Side-chain replacements in a minibinder against a Nocardioides dehydratase

The target is a dehydratase from an unclassified Nocardioides.

Target sequence: MIAADLAPGAVLSLECPTITRTALALYAGASGDHNPVHIDIDACRAVGIDDVFAHGMLSMAYLGRLLTDSFPQQSVRSFEVRFTAITPVNASPTCHATVTDVEDGHAHLDLSVQLPDGTETLRGRAVVSLP

Starting binder sequence: GKVLSFIRLEIDDDGNVSVFTAFSKDEEPVEIKDVDAYRDDDDNLVINAIDSDGNEYDIIWSAEYRSLIAQSPSVFQ

Structure prediction before any mutation:
């Protein structure tokens, strides 16, 4: 829960753990998303992809964690994402939520997930109700 | 199932998901026929959506672990 003053331009962030091959194997099991492109390097190479890559929903999960680290889950009124680039295995992404507006007891947030090289892998928005 | 490029959840004042919006990787709208959401005994937000082709989209947002899990195989990127 965040107690800081929320105003347009404020940025909340979460550094994600490195997304290792082990992390992807565990997430595949937990999520039930067994698409071989996230698990099996041989399957990737059969279709011209050099290595496995993370589930897009894993990045959305980290954005969700940023929101609920900062706000009660019950305060979230909308949460949307667009998947804009592949997250390679062994990436260390960073999630950002930027306050764009605060009105009528609600904070409006622009969301992103970025790789260290600046590549945006997710773009989104959320609206959260404030006490 | 479908590979999605976009997901939007809208949650009402009672904590229920009132709108589930999705687009396929071709930017075509996915026609959602049914959305059901409830808070389980562990205070997780459990969301189920079904599209016009019968594909299920299952998401759990854990209040305790603060994690989203998609339980529908291969329907998310």
């Amino acid at each position: 829960m965040i107690a800081a003053d929320l105003a347009p331009g404020a940025v909340l962030s979460l550094e994600c753990p490195t997304i290792t091959r082990t992390a992807l194997a565990l997430y595949a099991g937990a999520s039930g998303d067994h698409n071989p492109v996230h698990i099996d390097i041989d399957a990737c190479r059969a279709v011209g992809i050099d290595d496995v890559f993370a589930h897009g929903m894993l990045s959305m999960a980290y954005l969700g964690r940023l929101l609920t680290d900062s706000f009660p889950q019950q305060s979230v009124r909308s949460f949307e994402v667009r998947f804009t680039a592949i997250t390679p295995v062994n990436a260390s992404p960073t999630c950002h939520a930027t306050v764009t507006d605060v009105e009528d007891g609600h904070a409006h947030l622009d969301l992103s997930v970025q790789l260290p090289d600046g590549t945006e892998t997710l773009r989104g928005r959320a609206v959260v109700s404030l006490p | 199932g479908k590979v999605l490029s976009f997901i939007r959840l809208e949650i009402d004042d009672d904590g229920n998901v009132s709108v589930f919006t999705a687009f396929s990787k071709d930017e075509e709208p996915v026609e959602i026929k049914d959305v059901d959401a409830y808070r389980d005994d562990d205070d997780n937000l459990v969301i189920n959506a079904i599209d016009s082709d019968g594909n299920e989209y299952d998401i759990i947002w854990s209040a305790e672990y603060r994690s989203l899990i998609a339980q529908s195989p291969s329907v998310f990127q």

All structures and binding outcomes are predictions from computer-built interfaces, not measurements.

Trial 1. The starting binder, the first incumbent, receives D12A/L45M. Its D12 grazes target R77, and its L45 grazes target Q73. Predicted binding is essentially unchanged, and neither replacement is kept. A12 and M45 remain just as peripheral, which probably explains why they are tolerated.

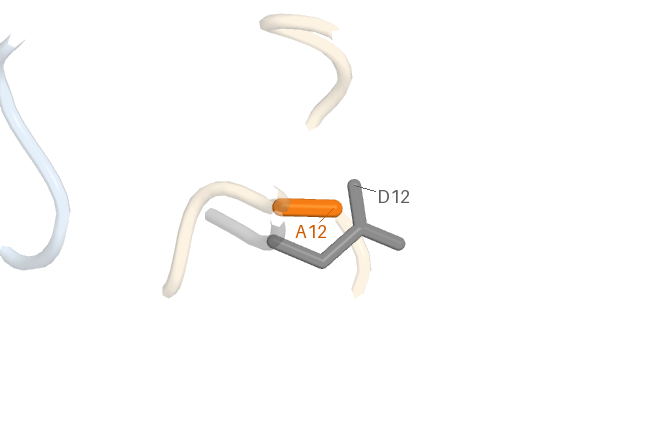
D12A, with no target residue near enough to draw; close-ups show old side chains in gray, new ones in orange and target residues in blue. Here and below, any dashes link polar atoms that lie close in one sampled model; the text goes by what most predictions agree on, which may be fewer bonds.

Trial 2. Q71K/S72G alters the end of binder strand 6 and the following loop, where both old residues brush target S31. The modelled interaction gets stronger, and this design becomes the incumbent. K71 still only brushes target S31, G72 lies near target D33, and binder W61 gains contacts with target L67 and the Q73 backbone. A positive charge near D33 or a more flexible loop may help, but the two effects cannot be separated.

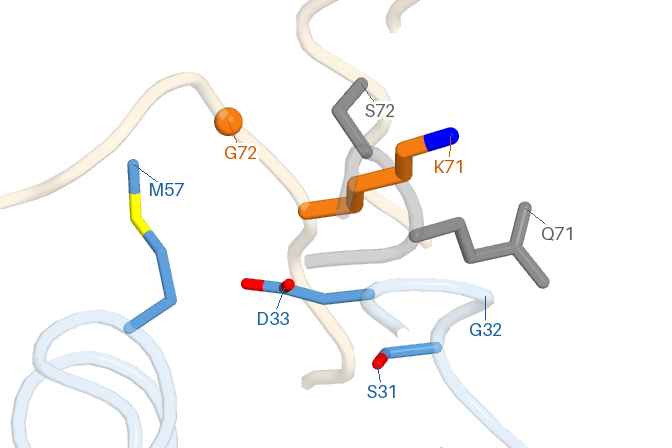
Q71K/S72G beside target S31, G32, D33 and M57, with the old binder laid onto the new pose.

Trial 3. In R39S/L45I, the strand 3 arginine being replaced hydrogen-bonds to target Q73 and rests against Q74, while binder L45 skims Q73. The variant ranks far lower and is discarded. I45 now lies against target Q73, but S39 makes no lasting contact. Serine is probably too short to supply the polar reach of arginine.

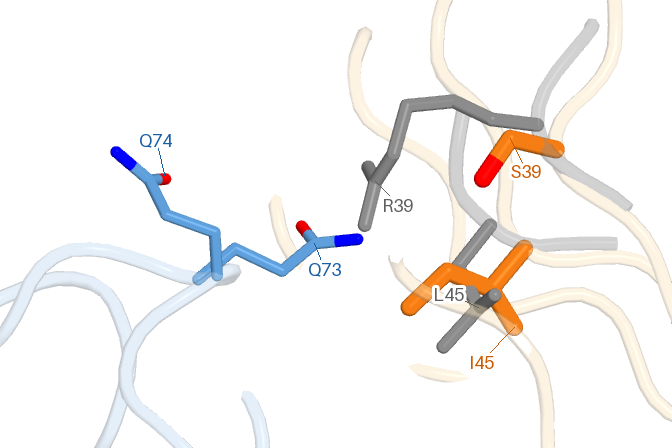
R39S/L45I with target Q73 and Q74.

Trial 4. F6H/I11M changes strand 1, which pairs with a target strand. Binder F6 covers target E80, V81 and R82; I11 touches target V76 and R77 and shares a backbone hydrogen bond with R77. The pair is predicted to impair binding severely and is dropped. H6 hydrogen-bonds to target E80 and R82 but leaves V81, while M11 adds contact with target S78. The new bonds may not compensate for losing the phenyl face or the branched isoleucine.

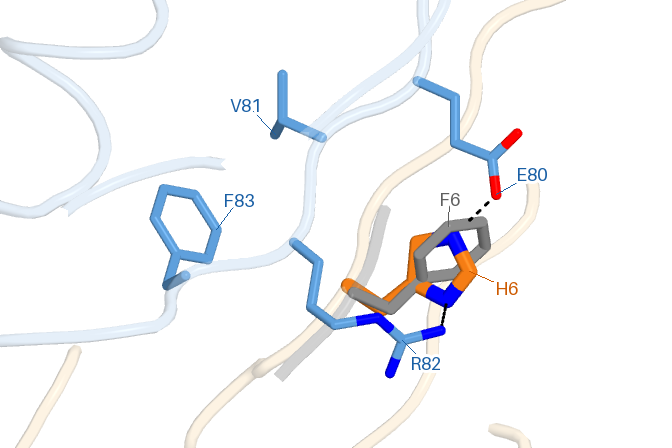
F6H with target E80, V81, R82 and F83.

Trial 5. Next is I7N/A70V. Binder I7 lies against target M57 and F83, and A70, in strand 6, touches M57 and forms a backbone hydrogen bond with target Y27. The modelled interaction weakens, so the incumbent stays. N7 retains the backbone bond to target V81 but loses the nonpolar contacts, and V70 loses the Y27 bond. An amide plausibly suits this greasy patch poorly, though either replacement could be responsible.

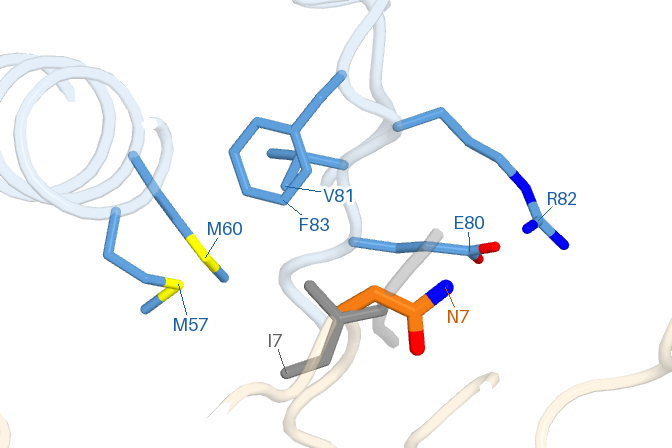
I7N with target M57, M60 and E80 to F83.

Trial 6. F6N/A63R replaces the ring lying over target E80, V81 and R82, along with a loop alanine at the fringe of target Q73. This design ranks much lower and is set aside. N6 only grazes the target strand, and R63 finds no stable partner. Lost coverage of the strand is a likely cost, consistent with trial 4.

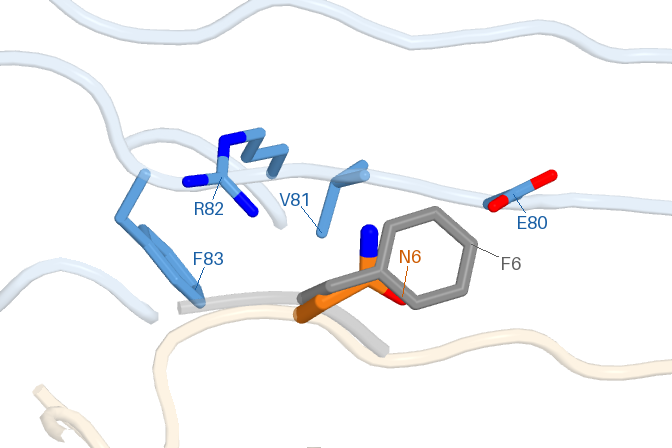
F6N with target E80 to F83.

Trial 7. L4D/S5A falls at the start of strand 1, where L4 lightly touches target F83 and S5 pairs with its backbone. Binding is predicted to improve, and both replacements enter the incumbent. A5 preserves the pairing, while D4 adds backbone hydrogen bonds with target R82 and F83. Some packing by binder F6, I7 and I11 is lost. Longer strand pairing, perhaps aided by an acid near target R82, may outweigh that loss.

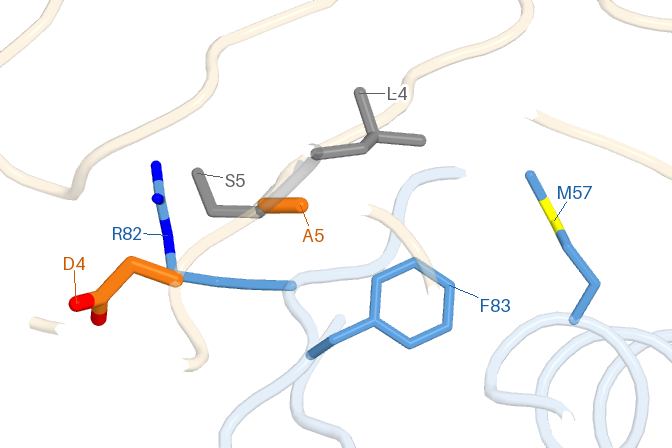
L4D/S5A with target M57, R82 and F83.

Trial 8. I11T/L45F is applied where binder I11 pairs with the backbone of target R77 and L45 skims target Q73. The modelled interaction becomes much weaker, and the pair is rejected. Both new residues behave much like the old, although binder D4 loses its bond to target R82. The contacts do not readily explain so large a drop.

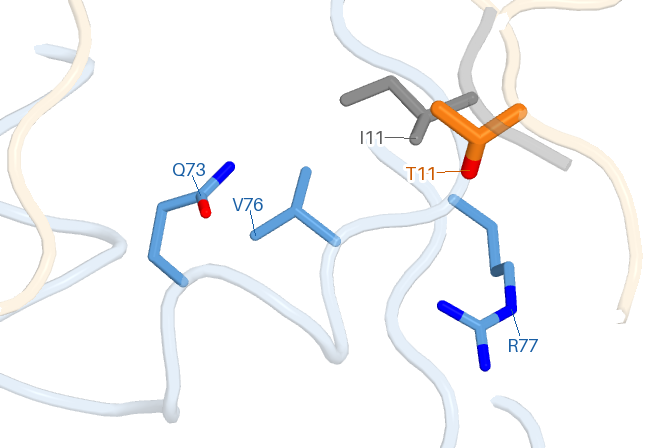
I11T with target Q73, V76 and R77.

Trial 9. D13E/F20Y lengthens a loop aspartate that forms a salt bridge with target R77 and alters a strand 2 residue with no regular target contact. The ranking hardly moves, leaving the incumbent in place. E13 only brushes target R77, and Y20 stays out of the interface. This salt bridge therefore seems dispensable.

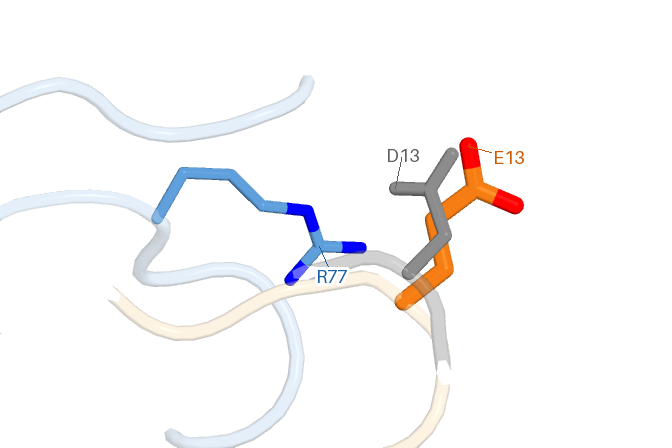
D13E with target R77.

Trial 10. R8L/F76N replaces a strand 1 arginine salt-bridged to target E80 and a loop phenylalanine resting on target M57 and F83. Predicted binding is greatly impaired, and neither is retained. L8 touches target E80 without pairing with its charge, and N76 merely grazes target I86. Both the lost ion pair and the lost nonpolar cover probably matter, in unknown proportions.

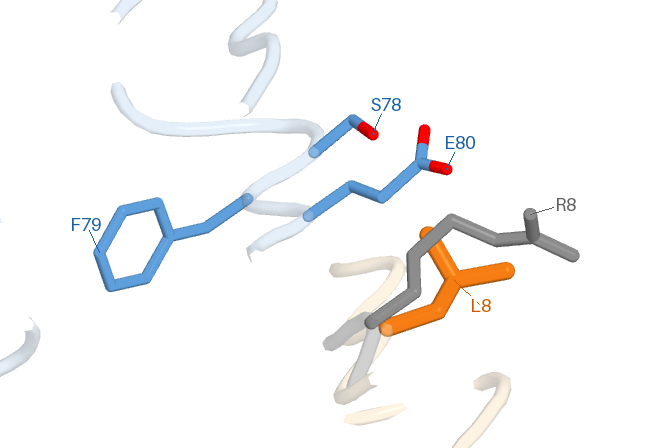
R8L with target S78, F79 and E80.

Trial 11. In A5V/F6Y, the outgoing alanine pairs with the backbone of target F83, and the phenylalanine lies across target E80 and R82. The result ranks far below the incumbent, which stands. V5 adds packing against target F83; Y6 hydrogen-bonds to target E80 but leaves R82. Binder R8 loses its salt bridge, D4 its bond to target R82, and F76 its contact with target M57. The larger side chains may disturb their neighbours.

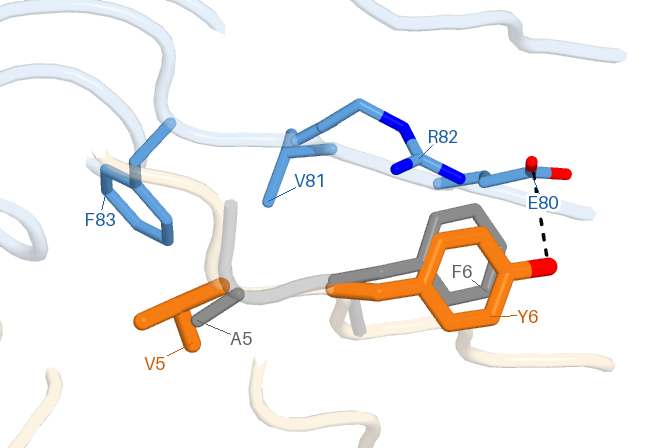
A5V/F6Y with target E80 to F83.

Trial 12. A5L/R8Y again changes the alanine opposite target F83, now with the arginine that bridges to target E80. The modelled interaction gets weaker, and the variant is not kept. L5 contacts target F83, and Y8 lies against E80 with no salt bridge. As with V5, the links from binder D4 to target R82 and binder F76 to target M57 disappear, suggesting crowding at position 5.

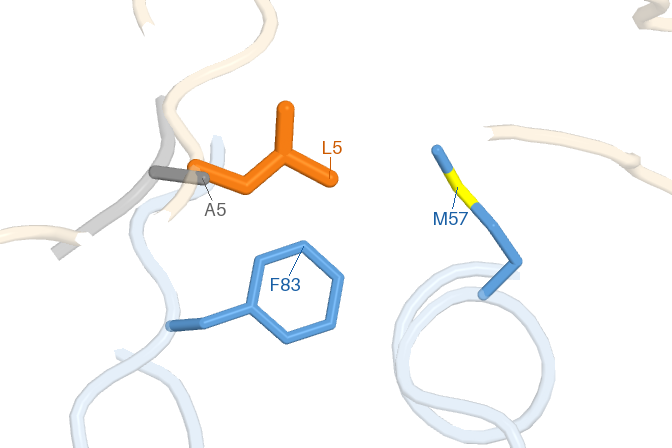
A5L with target M57 and F83.

Trial 13. D13E/A63V involves two loops: binder D13 is salt-bridged to target R77, and A63 skims target Q73 and Q74. This combination ranks higher and becomes the incumbent. E13 again gives up the bridge, while V63 and binder R39 both settle against target Q74. Since D13E made little difference alongside F20Y, a closer fit by valine is the likelier source of the gain.

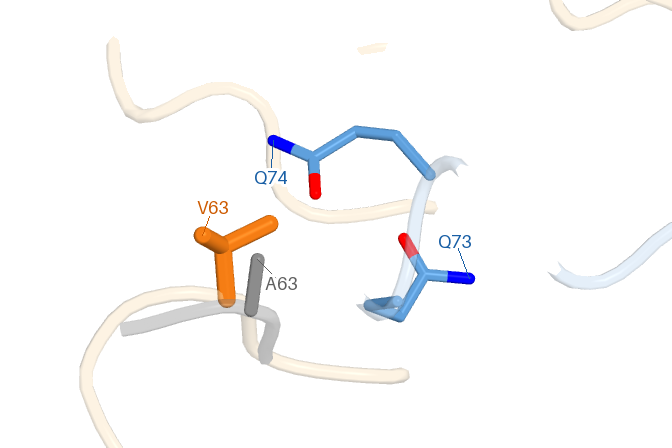
A63V with target Q73 and Q74.

Trial 14. E10D/L45Y shortens a strand 1 glutamate hydrogen-bonded to target S78 and enlarges the leucine bordering target Q73. The pair is predicted to impair binding and is dropped. D10 keeps the bond and Y45 meets target Q73, but binder R8 loses its salt bridge to target E80, and binder D43 its hydrogen bond to target Q74. These indirect losses may outweigh the added packing.

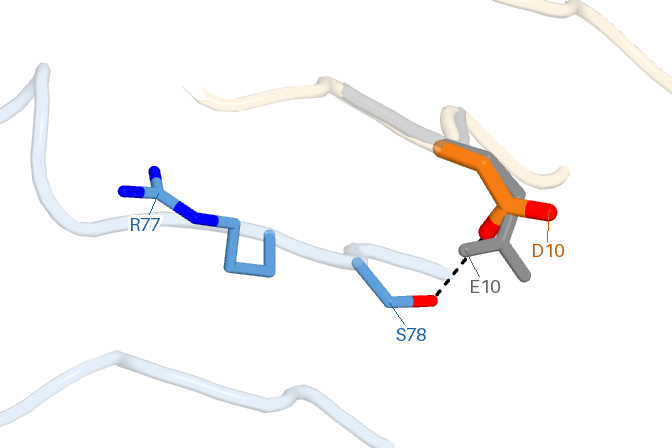
E10D with target R77 and S78.

Trial 15. R8E/E13F reverses the charge of the residue bridging to target E80 and replaces the glutamate at the edge of target R77. The modelled interaction is far weaker, so the incumbent remains. E8 puts a negative charge beside target E80, whereas F13 stays peripheral. Repulsion in place of attraction is the probable cause, in line with the declines that accompany L8 and Y8.

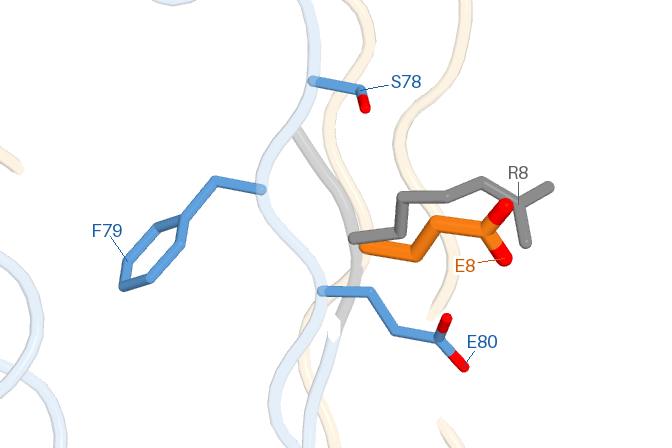
R8E with target S78, F79 and E80.

Trial 16. L9M/I11N alters strand 1 residues paired with the backbones of target F79 and R77, respectively; I11 also leans on R77. The design ranks much lower and is discarded. Both pairings survive, M9 gains packing against target F79, and N11 trades its packing for a hydrogen bond to the target V76 backbone. Together with M11 and T11, this hints that position 11 prefers a branched, nonpolar side chain.

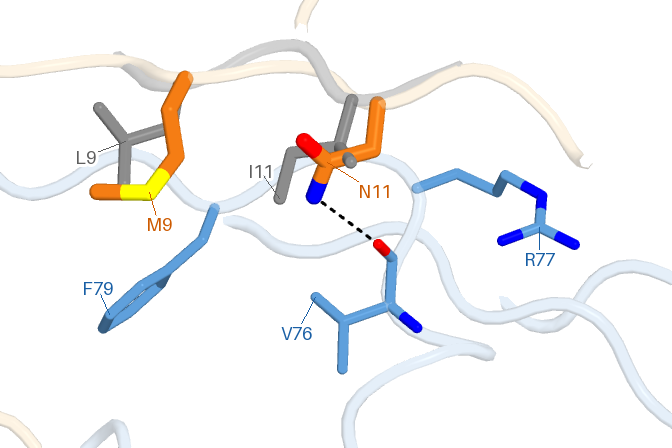
L9M/I11N with target V76, R77 and F79.

Trial 17. E13Q/K71R neutralizes the glutamate skimming target R77 and exchanges the lysine that now lies along target S31, G32 and D33. Predicted binding stays about level, and the incumbent is retained. Q13 and R71 reproduce the old contacts. Position 13 apparently needs no charge, and either basic residue seems to serve at 71.

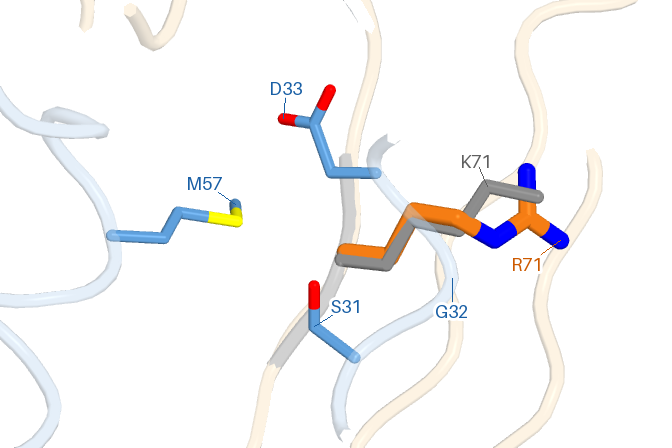
K71R with target S31, G32, D33 and M57.

Trial 18. V3I/D4E lengthens two residues near the binder's N terminus. V3 grazes target F83, and D4 forms backbone hydrogen bonds with target R82 and F83. The variant ranks about level and is not adopted. I3 remains marginal, while E4 keeps the bond to target R82 and exchanges the F83 pairing for packing against R82. These changes may roughly cancel.

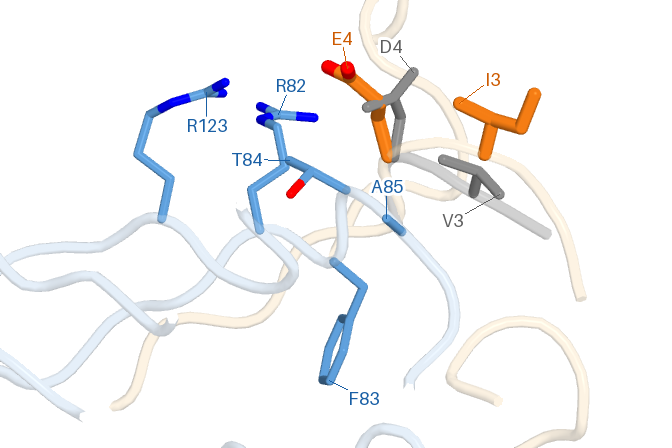
V3I/D4E with target R82, F83, T84, A85 and R123.

Trial 19. I7K/I11P replaces strand 1 isoleucines that pair with the backbones of target V81 and R77. Binding is predicted to suffer badly, and the incumbent stands. The variant cannot be placed reliably on the target, so its contacts are unknown. Proline lacks the amide hydrogen used in strand pairing, and lysine would bring charge to a nonpolar patch; either could be disruptive.

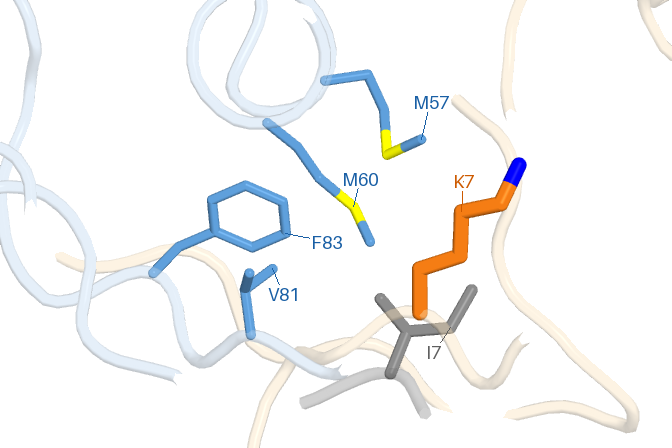
I7K with target M57, M60, V81 and F83.

The best design is that of trial 13, carrying L4D/S5A/D13E/A63V/Q71K/S72G. It ranks far higher than the start, and its interface is predicted with confidence.

Final binder sequence: GKVDAFIRLEIDEDGNVSVFTAFSKDEEPVEIKDVDAYRDDDDNLVINAIDSDGNEYDIIWSVEYRSLIAKGPSVFQ

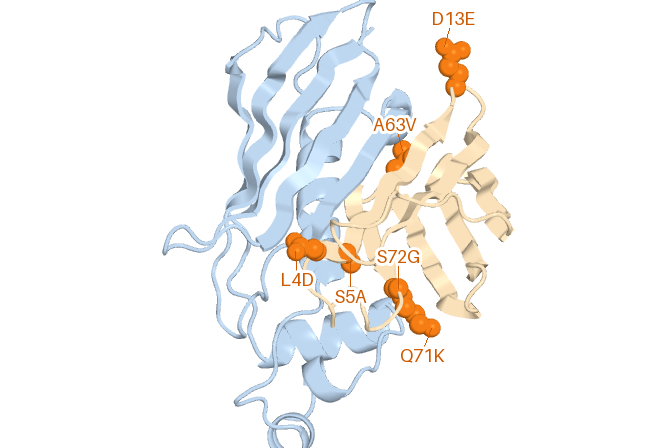
The final complex, with the target in pale blue, the binder in pale orange and side chains that differ from the start as orange spheres.

The predictions favor a binder whose residues 4 to 11 pair with the target strand from R77 to F83. Along the binder strand, they favor an acid at 4, a small residue at 5, phenylalanine at 6, isoleucine at 7 and 11, and arginine at 8 opposite target E80. Binder R39 and a compact nonpolar residue at 63 suit target Q73 and Q74, a basic residue at 71 suits target S31 to D33, and F76 covers target M57 and F83. Binder W61, R66, L68, I69 and Q77 also carry the modelled interface but are untested, whereas positions 3, 12, 13 and 20 appear tolerant.

Because replacements come in pairs, these preferences are inferences. The predictions argue against bulk at binder position 5, polar substitutes at 6, 7, 11 or 76, loss or reversal of the charge at 8, a short side chain at 39, and proline in the pairing strand.